Designing a minibinder against plasmid maintenance system killer

The target is the bacterial protein plasmid maintenance system killer.

Target sequence: MIHNIKHRGLKRLYAKGDRRGLRPDIADKAEVYLSILDTAESVDELNIIGFKLHPLVGDKRGFYSVFVSRNHRIIFRFEEGMAYDVDLVDYH

Starting binder sequence: MERELLVRMVKIFLEELKEIAEKVPDKEKFKTLAFDAIRHVKKFSEAKEDREFLERIKKELEKGKDPDKFLEEVEEKLEEFIKFLKQ

Predicted structure:
Amino acid sequence: MIHNIKHRGLKRLYAKGDRRGLRPDIADKAEVYLSILDTAESVDELNIIGFKLHPLVGDKRGFYSVFVSRNHRIIFRFEEGMAYDVDLVDYH
Amino acid sequence: MERELLVRMVKIFLEELKEIAEKVPDKEKFKTLAFDAIRHVKKFSEAKEDREFLERIKKELEKGKDPDKFLEEVEEKLEEFIKFLKQ
């Protein structure tokens, strides 16, 4: 289940299928990831080939990351079947 | 998961499997990763016929005897599944 989404483009994509504000390649992968997050009961369900799921450290401790593109990740917290603070981040 | 999203998931997995094949010399480990990917696609397949198609593919891949052709067979079978989903 997804509790909240911080990134406006991801929020529109999740709520309406509206791809505005996202590059097409990012939107394609994000739709898959959001669909899996919405049905996942544990974070281990995202430990899938190509997702490169890993926990974050430092100032993002408590977050997980999945690979979107060279410069983009989706990050989130996951507790008791619920994804929190889902965000699309740019690593330039 | 809807079929359009399944197609995108399968394409993501196939791309990653191709990259791994270049880097993993252990052919049994590669087979394990490939079958695990198929298992995940099946898990997210809601339609009975889609899951049955994947089970048939899995069994056909398990019967293959030439480890040097295994990646090619995976590519062929997953592309068949993509075409099936788009019908």
């Amino acid at each position: 289940m997804i509790h909240n989404i911080k990134h406006r483009g991801l929020k529109r994509l999740y709520a309406k299928g509206d791809r505005r504000g996202l590059r097409p390649d990012i939107a394609d992968k994000a739709e898959v990831y959001l669909s899996i997050l919405d049905t996942a009961e544990s974070v281990d369900e995202l430990n899938i080939i190509g997702f490169k799921l890993h926990p974050l450290v430092g100032d993002k401790r408590g977050f997980y990351s999945v690979f979107v593109s060279r410069n983009h990740r989706i990050i989130f917290r996951f507790e008791e079947g619920m994804a929190y603070d889902v965000d699309l981040v740019d690593y330039h | 998961m809807e079929r359009e999203l399944l197609v995108r998931m399968v394409k993501i997995f196939l791309e990653e499997l191709k990259e791994i094949a270049e880097k993993v010399p252990d052919k049994e480990k590669f087979k394990t990763l490939a079958f695990d990917a198929i298992r995940h696609v099946k898990k997210f397949s809601e339609a009975k016929e889609d899951r049955e198609f994947l089970e048939r593919i899995k069994k056909e891949l398990e019967k293959g005897k030439d480890p040097d052709k295994f990646l090619e067979e995976v590519e062929e079978k997953l592309e068949e599944f993509i075409k099936f989903l788009k019908q």

All structures and effects on binding described here are computed predictions, not measurements.

1. The first mutant combines L17K and K43R. In the starting binder, L17 on helix 1 rests against target I49, and K43 on helix 2 forms a salt bridge with target E45. The mutant is predicted to bind far more weakly, so the starting design remains the incumbent. No reliable bound arrangement emerges. Since arginine preserves the charge at 43, the likelier cause is the lysine placed against a hydrophobic isoleucine.

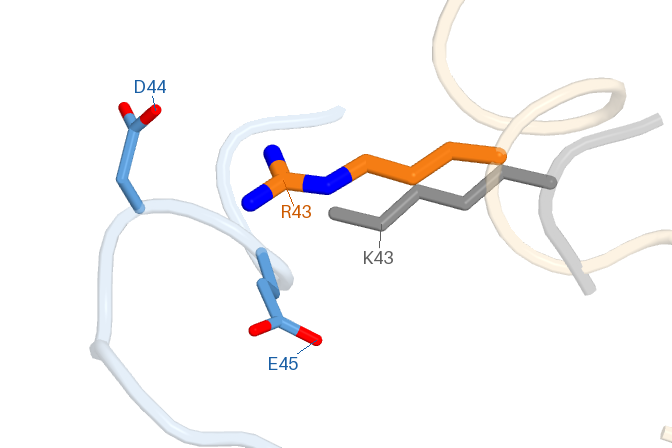
Binder edit K43R near target D44 and E45, with the old side chain in gray, the new one in orange and target residues in blue. Each close-up shows one of several predicted models, with close polar atoms joined by dashes; a bond that most other predictions lack is treated as absent in the text.

2. Next come E16Q and F44D. Binder E16 lies against target loop residues I49 and G50, while F44 contacts target I36 and I48. The modelled interface deteriorates sharply, and both edits are dropped. The binder cannot be placed with confidence. Burying an aspartate between isoleucines costs it its hydration, which makes F44D the more plausible cause.

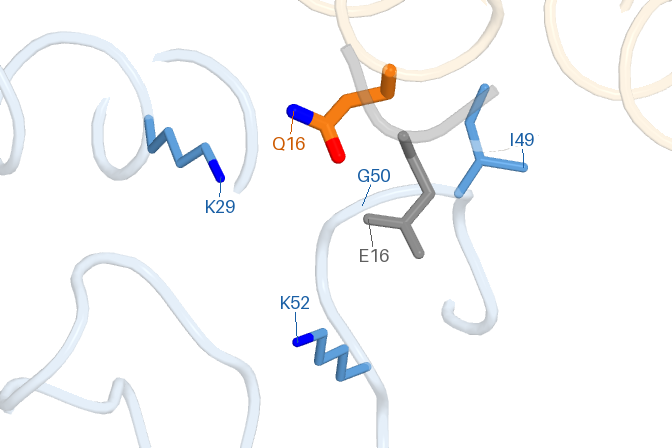
Binder edit E16Q with target K29, I49, G50 and K52.

3. M9R and I12V both alter helix 1, where M9 touches target V32 and I36 and I12 touches target K29. This pair comes out far behind in the prediction. There is no dependable complex to inspect, but arginine probably suits the nonpolar patch on the target helix poorly, and the shorter valine may add to the loss.

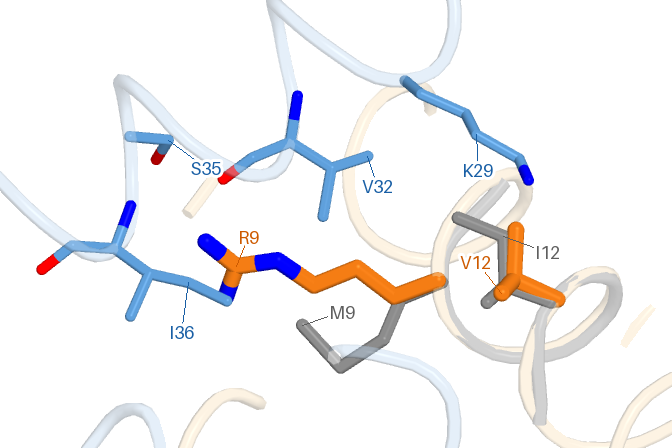
Binder edits I12V and M9R, laid onto the incumbent's pose, with target K29, V32, S35 and I36.

4. M9Y replaces the methionine on target V32 and I36, and E16I replaces the glutamate on target I49 and G50. Predicted binding is about unchanged, and the incumbent stays. Both new residues keep those contacts, and Y9 also reaches target F51. Binder L33 now meets target I49 while F13 and L17 leave it, and binder H40 gains a hydrogen bond to the backbone of target E45. Gains and losses seem to cancel.

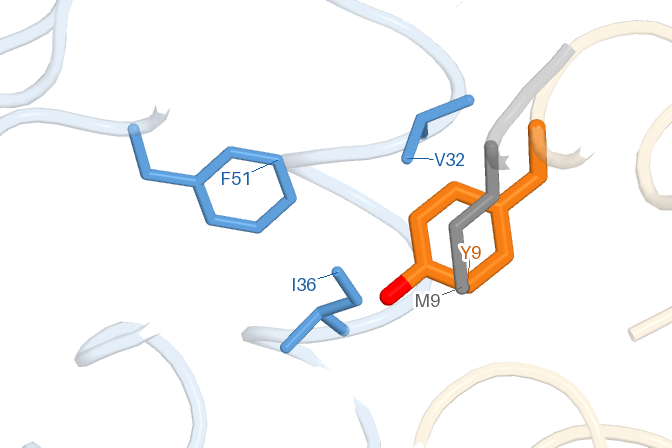
Binder edit M9Y with target V32, I36 and F51.

5. E16D shortens the side chain lying on target I49 and G50, and K43H replaces the lysine paired with target E45. Together they are predicted to diminish binding. D16 retains only target G50, H43 hardly reaches target E45, and binder F13 loses target I49. Histidine is shorter than lysine and mostly uncharged, so the missing salt bridge and the thinner cover over I49 may both matter.

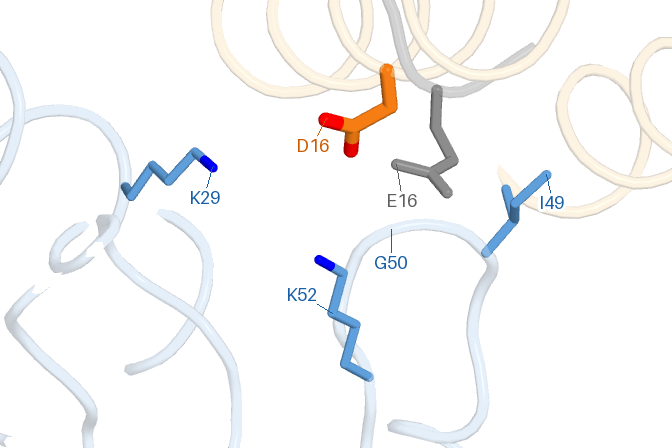
Binder edit E16D with target K29, I49, G50 and K52.

6. This mutant carries M1E and F44W. Binder M1 touches target I36, and F44 sits on target I36 and I48. The combination is computed to be unfavorable. E1 makes no lasting contact, and W44 lies on target S35 and T39 instead of the isoleucines. The indole may be too bulky for the old site, and glutamate is a poor partner for a nonpolar surface.

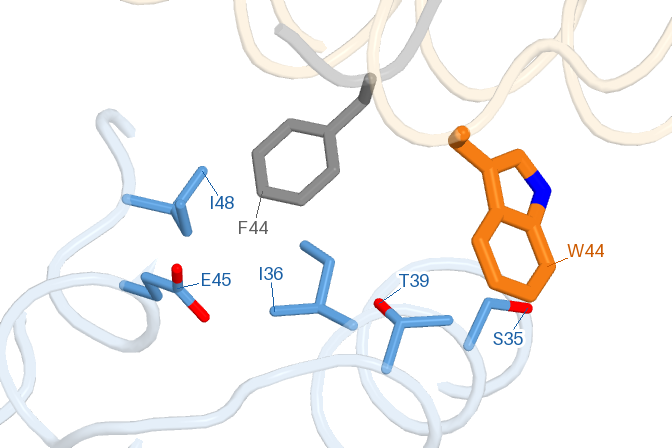
Binder edit F44W with target S35, I36, T39, E45 and I48.

7. H40Y and F44L change neighboring turns of helix 2, where H40 touches target I48 and F44 touches target I36 and I48. The mutant comes out level in the prediction and is not kept. Y40 spreads over target I36, I48 and F51 and hydrogen-bonds to the backbone of target E45, while L44 holds only I36. Binder M9 loses target I36, and K43 loses its salt bridge. The larger ring at 40 may compensate for what is given up around it.

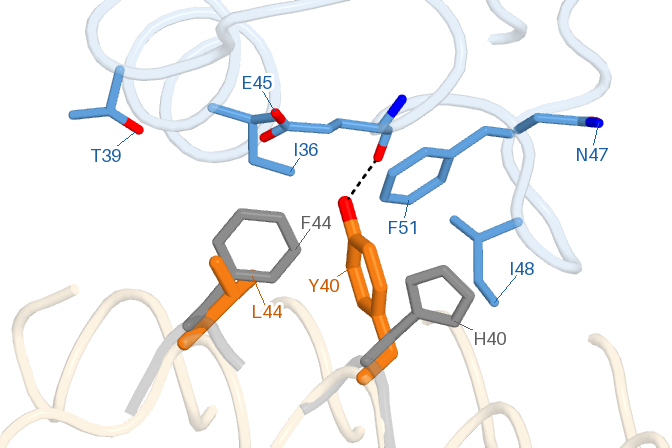
Binder edits H40Y and F44L with target I36, T39, E45, N47, I48 and F51.

8. E16H edits the contact with target I49 and G50, and F44V edits the contact with target I36 and I48. The result is predicted to bind more weakly. H16 keeps the old contacts and adds a hydrogen bond to the backbone of target I49, but V44 only grazes target T39. Valine appears too short to reach the isoleucines.

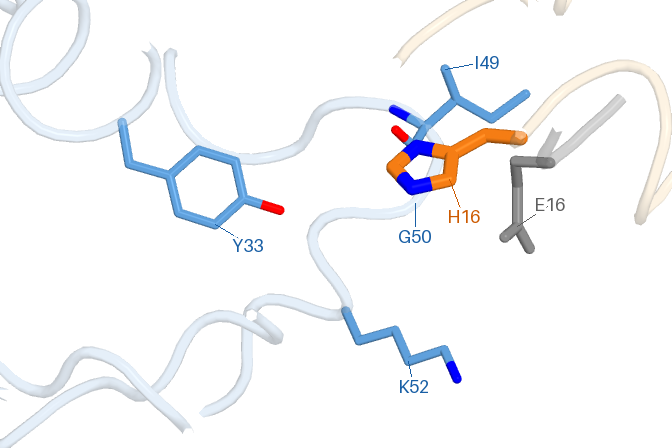
Binder edit E16H with target Y33, I49, G50 and K52.

9. A single edit, E16K, reverses the charge of the residue resting on target I49 and G50. It is predicted to diminish binding severely. No trustworthy binding mode remains. Repulsion from nearby target K52 is a reasonable guess, because merely removing the negative charge was tolerated when E16I accompanied M9Y.

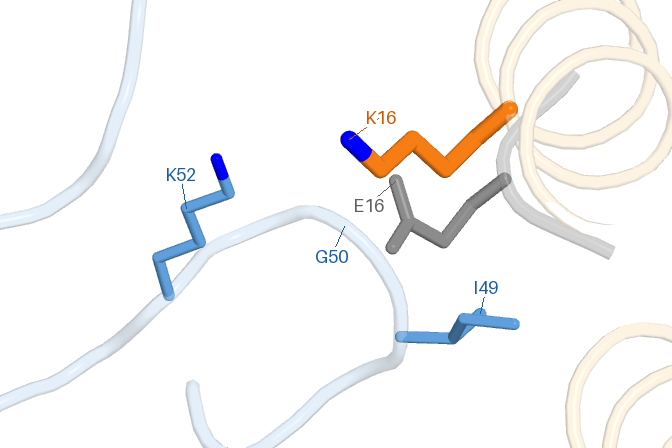
Binder edit E16K with target I49, G50 and K52.

10. A37G and F44Y both fall in helix 2. Binder A37 only brushes target I49, while F44 lies on target I36 and I48. The modelled interface improves, and this mutant becomes the incumbent. G37 stays marginal, whereas Y44 keeps the isoleucines, adds target T39 and hydrogen-bonds to the backbone of target E45. Binder R8, I12 and K43 gain packing against target V32, F51 and E45, respectively, while binder M9, F13 and L17 lose it against target I36, I48 and I49. Tyrosine plausibly helps by adding a hydroxyl to a ring that already fits, though its effect cannot be separated from the glycine's.

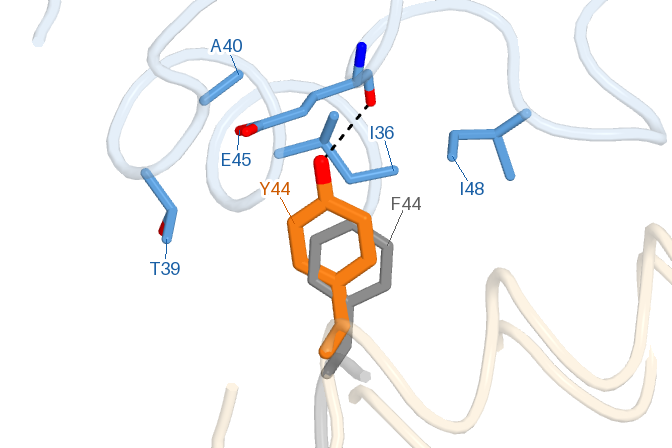
Binder edit F44Y with target I36, T39, A40, E45 and I48.

11. I12V and Y44R follow. In the incumbent, I12 touches target K29, G50 and F51, and Y44 engages target I36, T39, I48 and the E45 backbone. The mutant falls behind in the prediction. The binder shifts, leaving V12 on target V32 and F51 and R44 in faint contact with target S35. Binder E16 pairs with target K29, and L17 and I20 meet target I49, but these gains apparently cannot offset the lost ring and the reduced packing by binder R8 and K43.

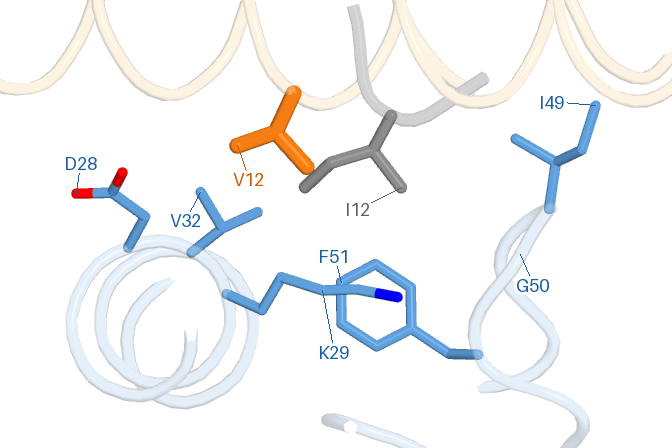
Binder edit I12V with target D28, K29, V32, I49, G50 and F51.

12. H40Q, made alone, replaces the histidine that leans on target I48. It is predicted to boost binding and is carried forward. Q40 still touches I48 and now hydrogen-bonds to the backbone of target N47 and I49. Binder E16 and E19 gain salt bridges with target K52, although Y44 loses its backbone hydrogen bond. The flexible amide, both a donor and an acceptor, probably matches this loop's backbone better than the histidine ring does.

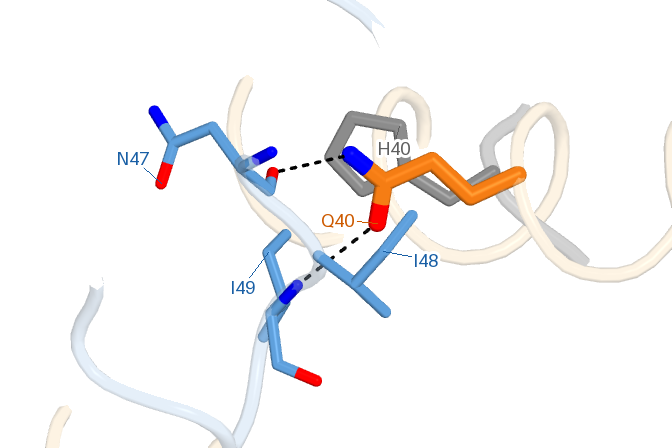
Binder edit H40Q with target N47, I48 and I49.

13. Q40H is paired with Y44H. At this point binder Q40 holds the target loop from N47 to I49, and Y44 rests on target I36. The modelled interface deteriorates. H40 bonds to the backbone of target D44 and N47, and H44 keeps I36 while bonding to target T39 and the E45 backbone. Binder R39 gains a salt bridge with target D44, but those to target K52 vanish. Undoing H40Q could account for the decline, and new hydrogen bonds evidently do not guarantee a better prediction.

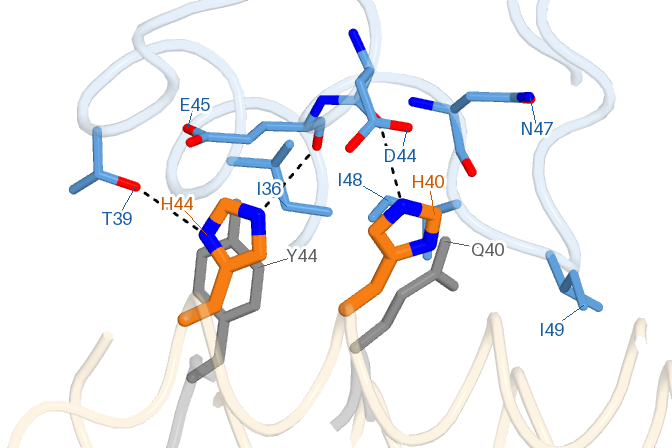
Binder edits Q40H and Y44H with target I36, T39, D44, E45, N47, I48 and I49.

14. E16Y replaces a glutamate that now touches target I49 and G50 and pairs with target K52. Computed binding is much the same, so E16 stays. Y16 lies against the same residues, and binder L33 and Q40 gain packing on target I49. Added surface contact seems to substitute for the salt bridge, so a negative charge is not essential here.

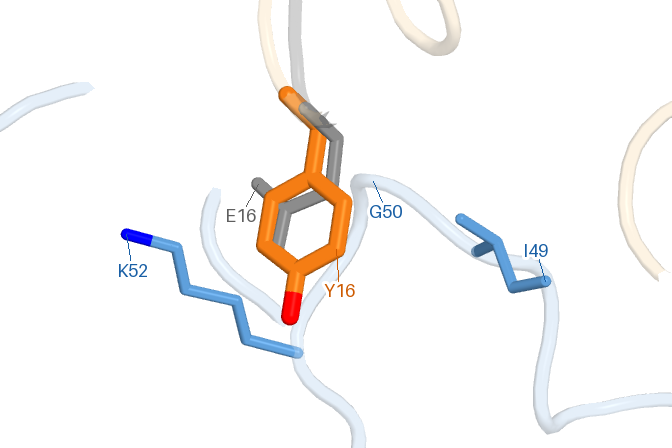
Binder edit E16Y with target I49, G50 and K52.

15. M1E is tried with F13Y. Binder M1 now only skims target V32, S35 and I36, while F13 sits against target I49. The pair is computed to be strongly unfavorable. E1 has no stable partner, Y13 still touches I49, and binder L5 takes over from R8 on target V32. These small changes do not explain so large a loss, and either edit could be responsible.

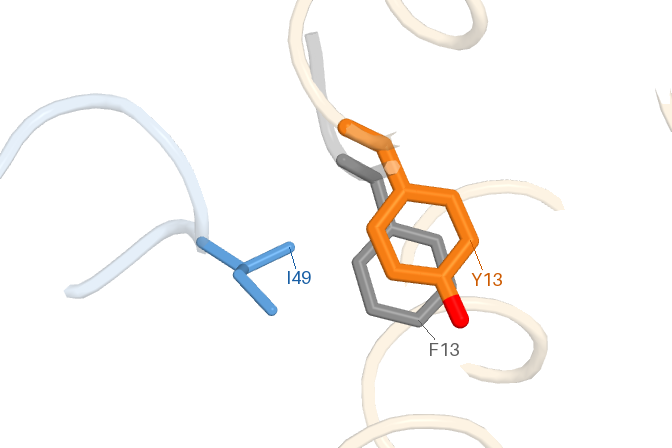
Binder edit F13Y with target I49.

16. F13I replaces the ring on target I49, and K43R replaces the lysine that lies along target E45 and pairs with its charge. The mutant is predicted to bind more tightly and becomes the incumbent. I13 contacts both target I48 and I49, and R43 preserves the packing and salt bridge. Binder Y44 regains target T39 and the bond to the E45 backbone, and M1 settles on target S35, while the salt bridges to target K52 are lost. A branched aliphatic residue may nest better against the loop's isoleucines, but neither edit is tested alone.

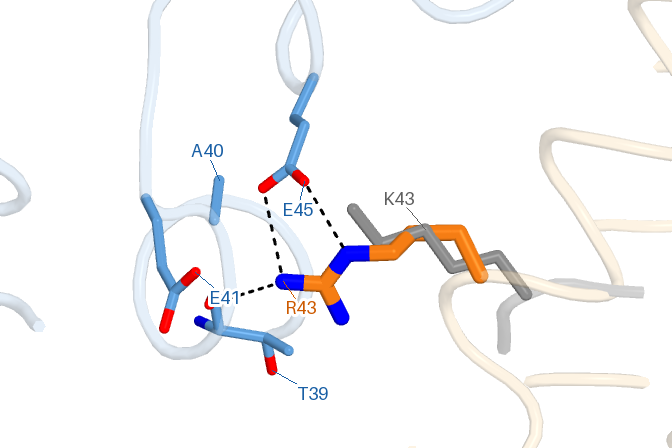
Binder edit K43R with target T39, A40, E41 and E45.

The best design overall is this last incumbent, carrying F13I, A37G, H40Q, K43R and F44Y. It is predicted to bind far more tightly than the starting design, and its interface is modelled with confidence.

Final binder sequence: MERELLVRMVKIILEELKEIAEKVPDKEKFKTLAFDGIRQVKRYSEAKEDREFLERIKKELEKGKDPDKFLEEVEEKLEEFIKFLKQ

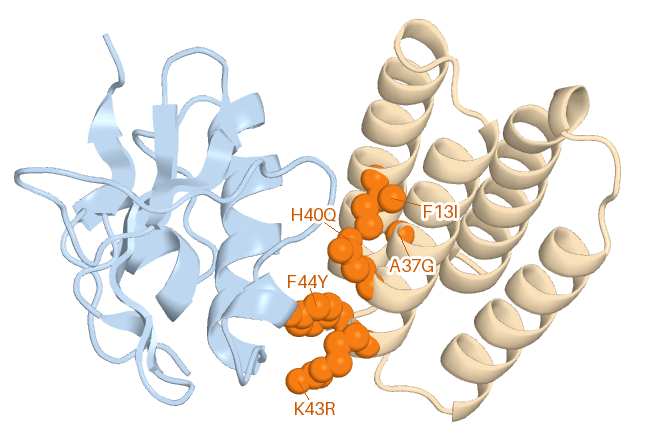
The whole final complex, with the target in pale blue, the binder in pale orange and side chains that differ from the start as orange spheres.

The predictions favor a binder that covers target V32, I36, I48, I49 and F51 and offers polar partners around that hydrophobic surface. On binder helix 1, nonpolar M9, I12 and I13 supply the cover, while R8, which was never edited, pairs with target D28 and E31. Binder position 16 accepts glutamate or a sizeable neutral residue such as tyrosine. On helix 2, the favored set is glutamine at 40 for the target loop's backbone, a long positive side chain at 43 for target E45, and tyrosine at 44 for both packing and hydrogen bonding. Of these, only the glutamine's benefit is shown by a single edit.

The clearest thing to avoid is lysine at binder position 16. With less certainty, because the edits came in pairs, the predictions also disfavor charged residues at 1, 9, 17 and 44, valine or tryptophan at 44, tyrosine at 13, and shorter side chains such as valine at 12, aspartate at 16 and histidine at 43.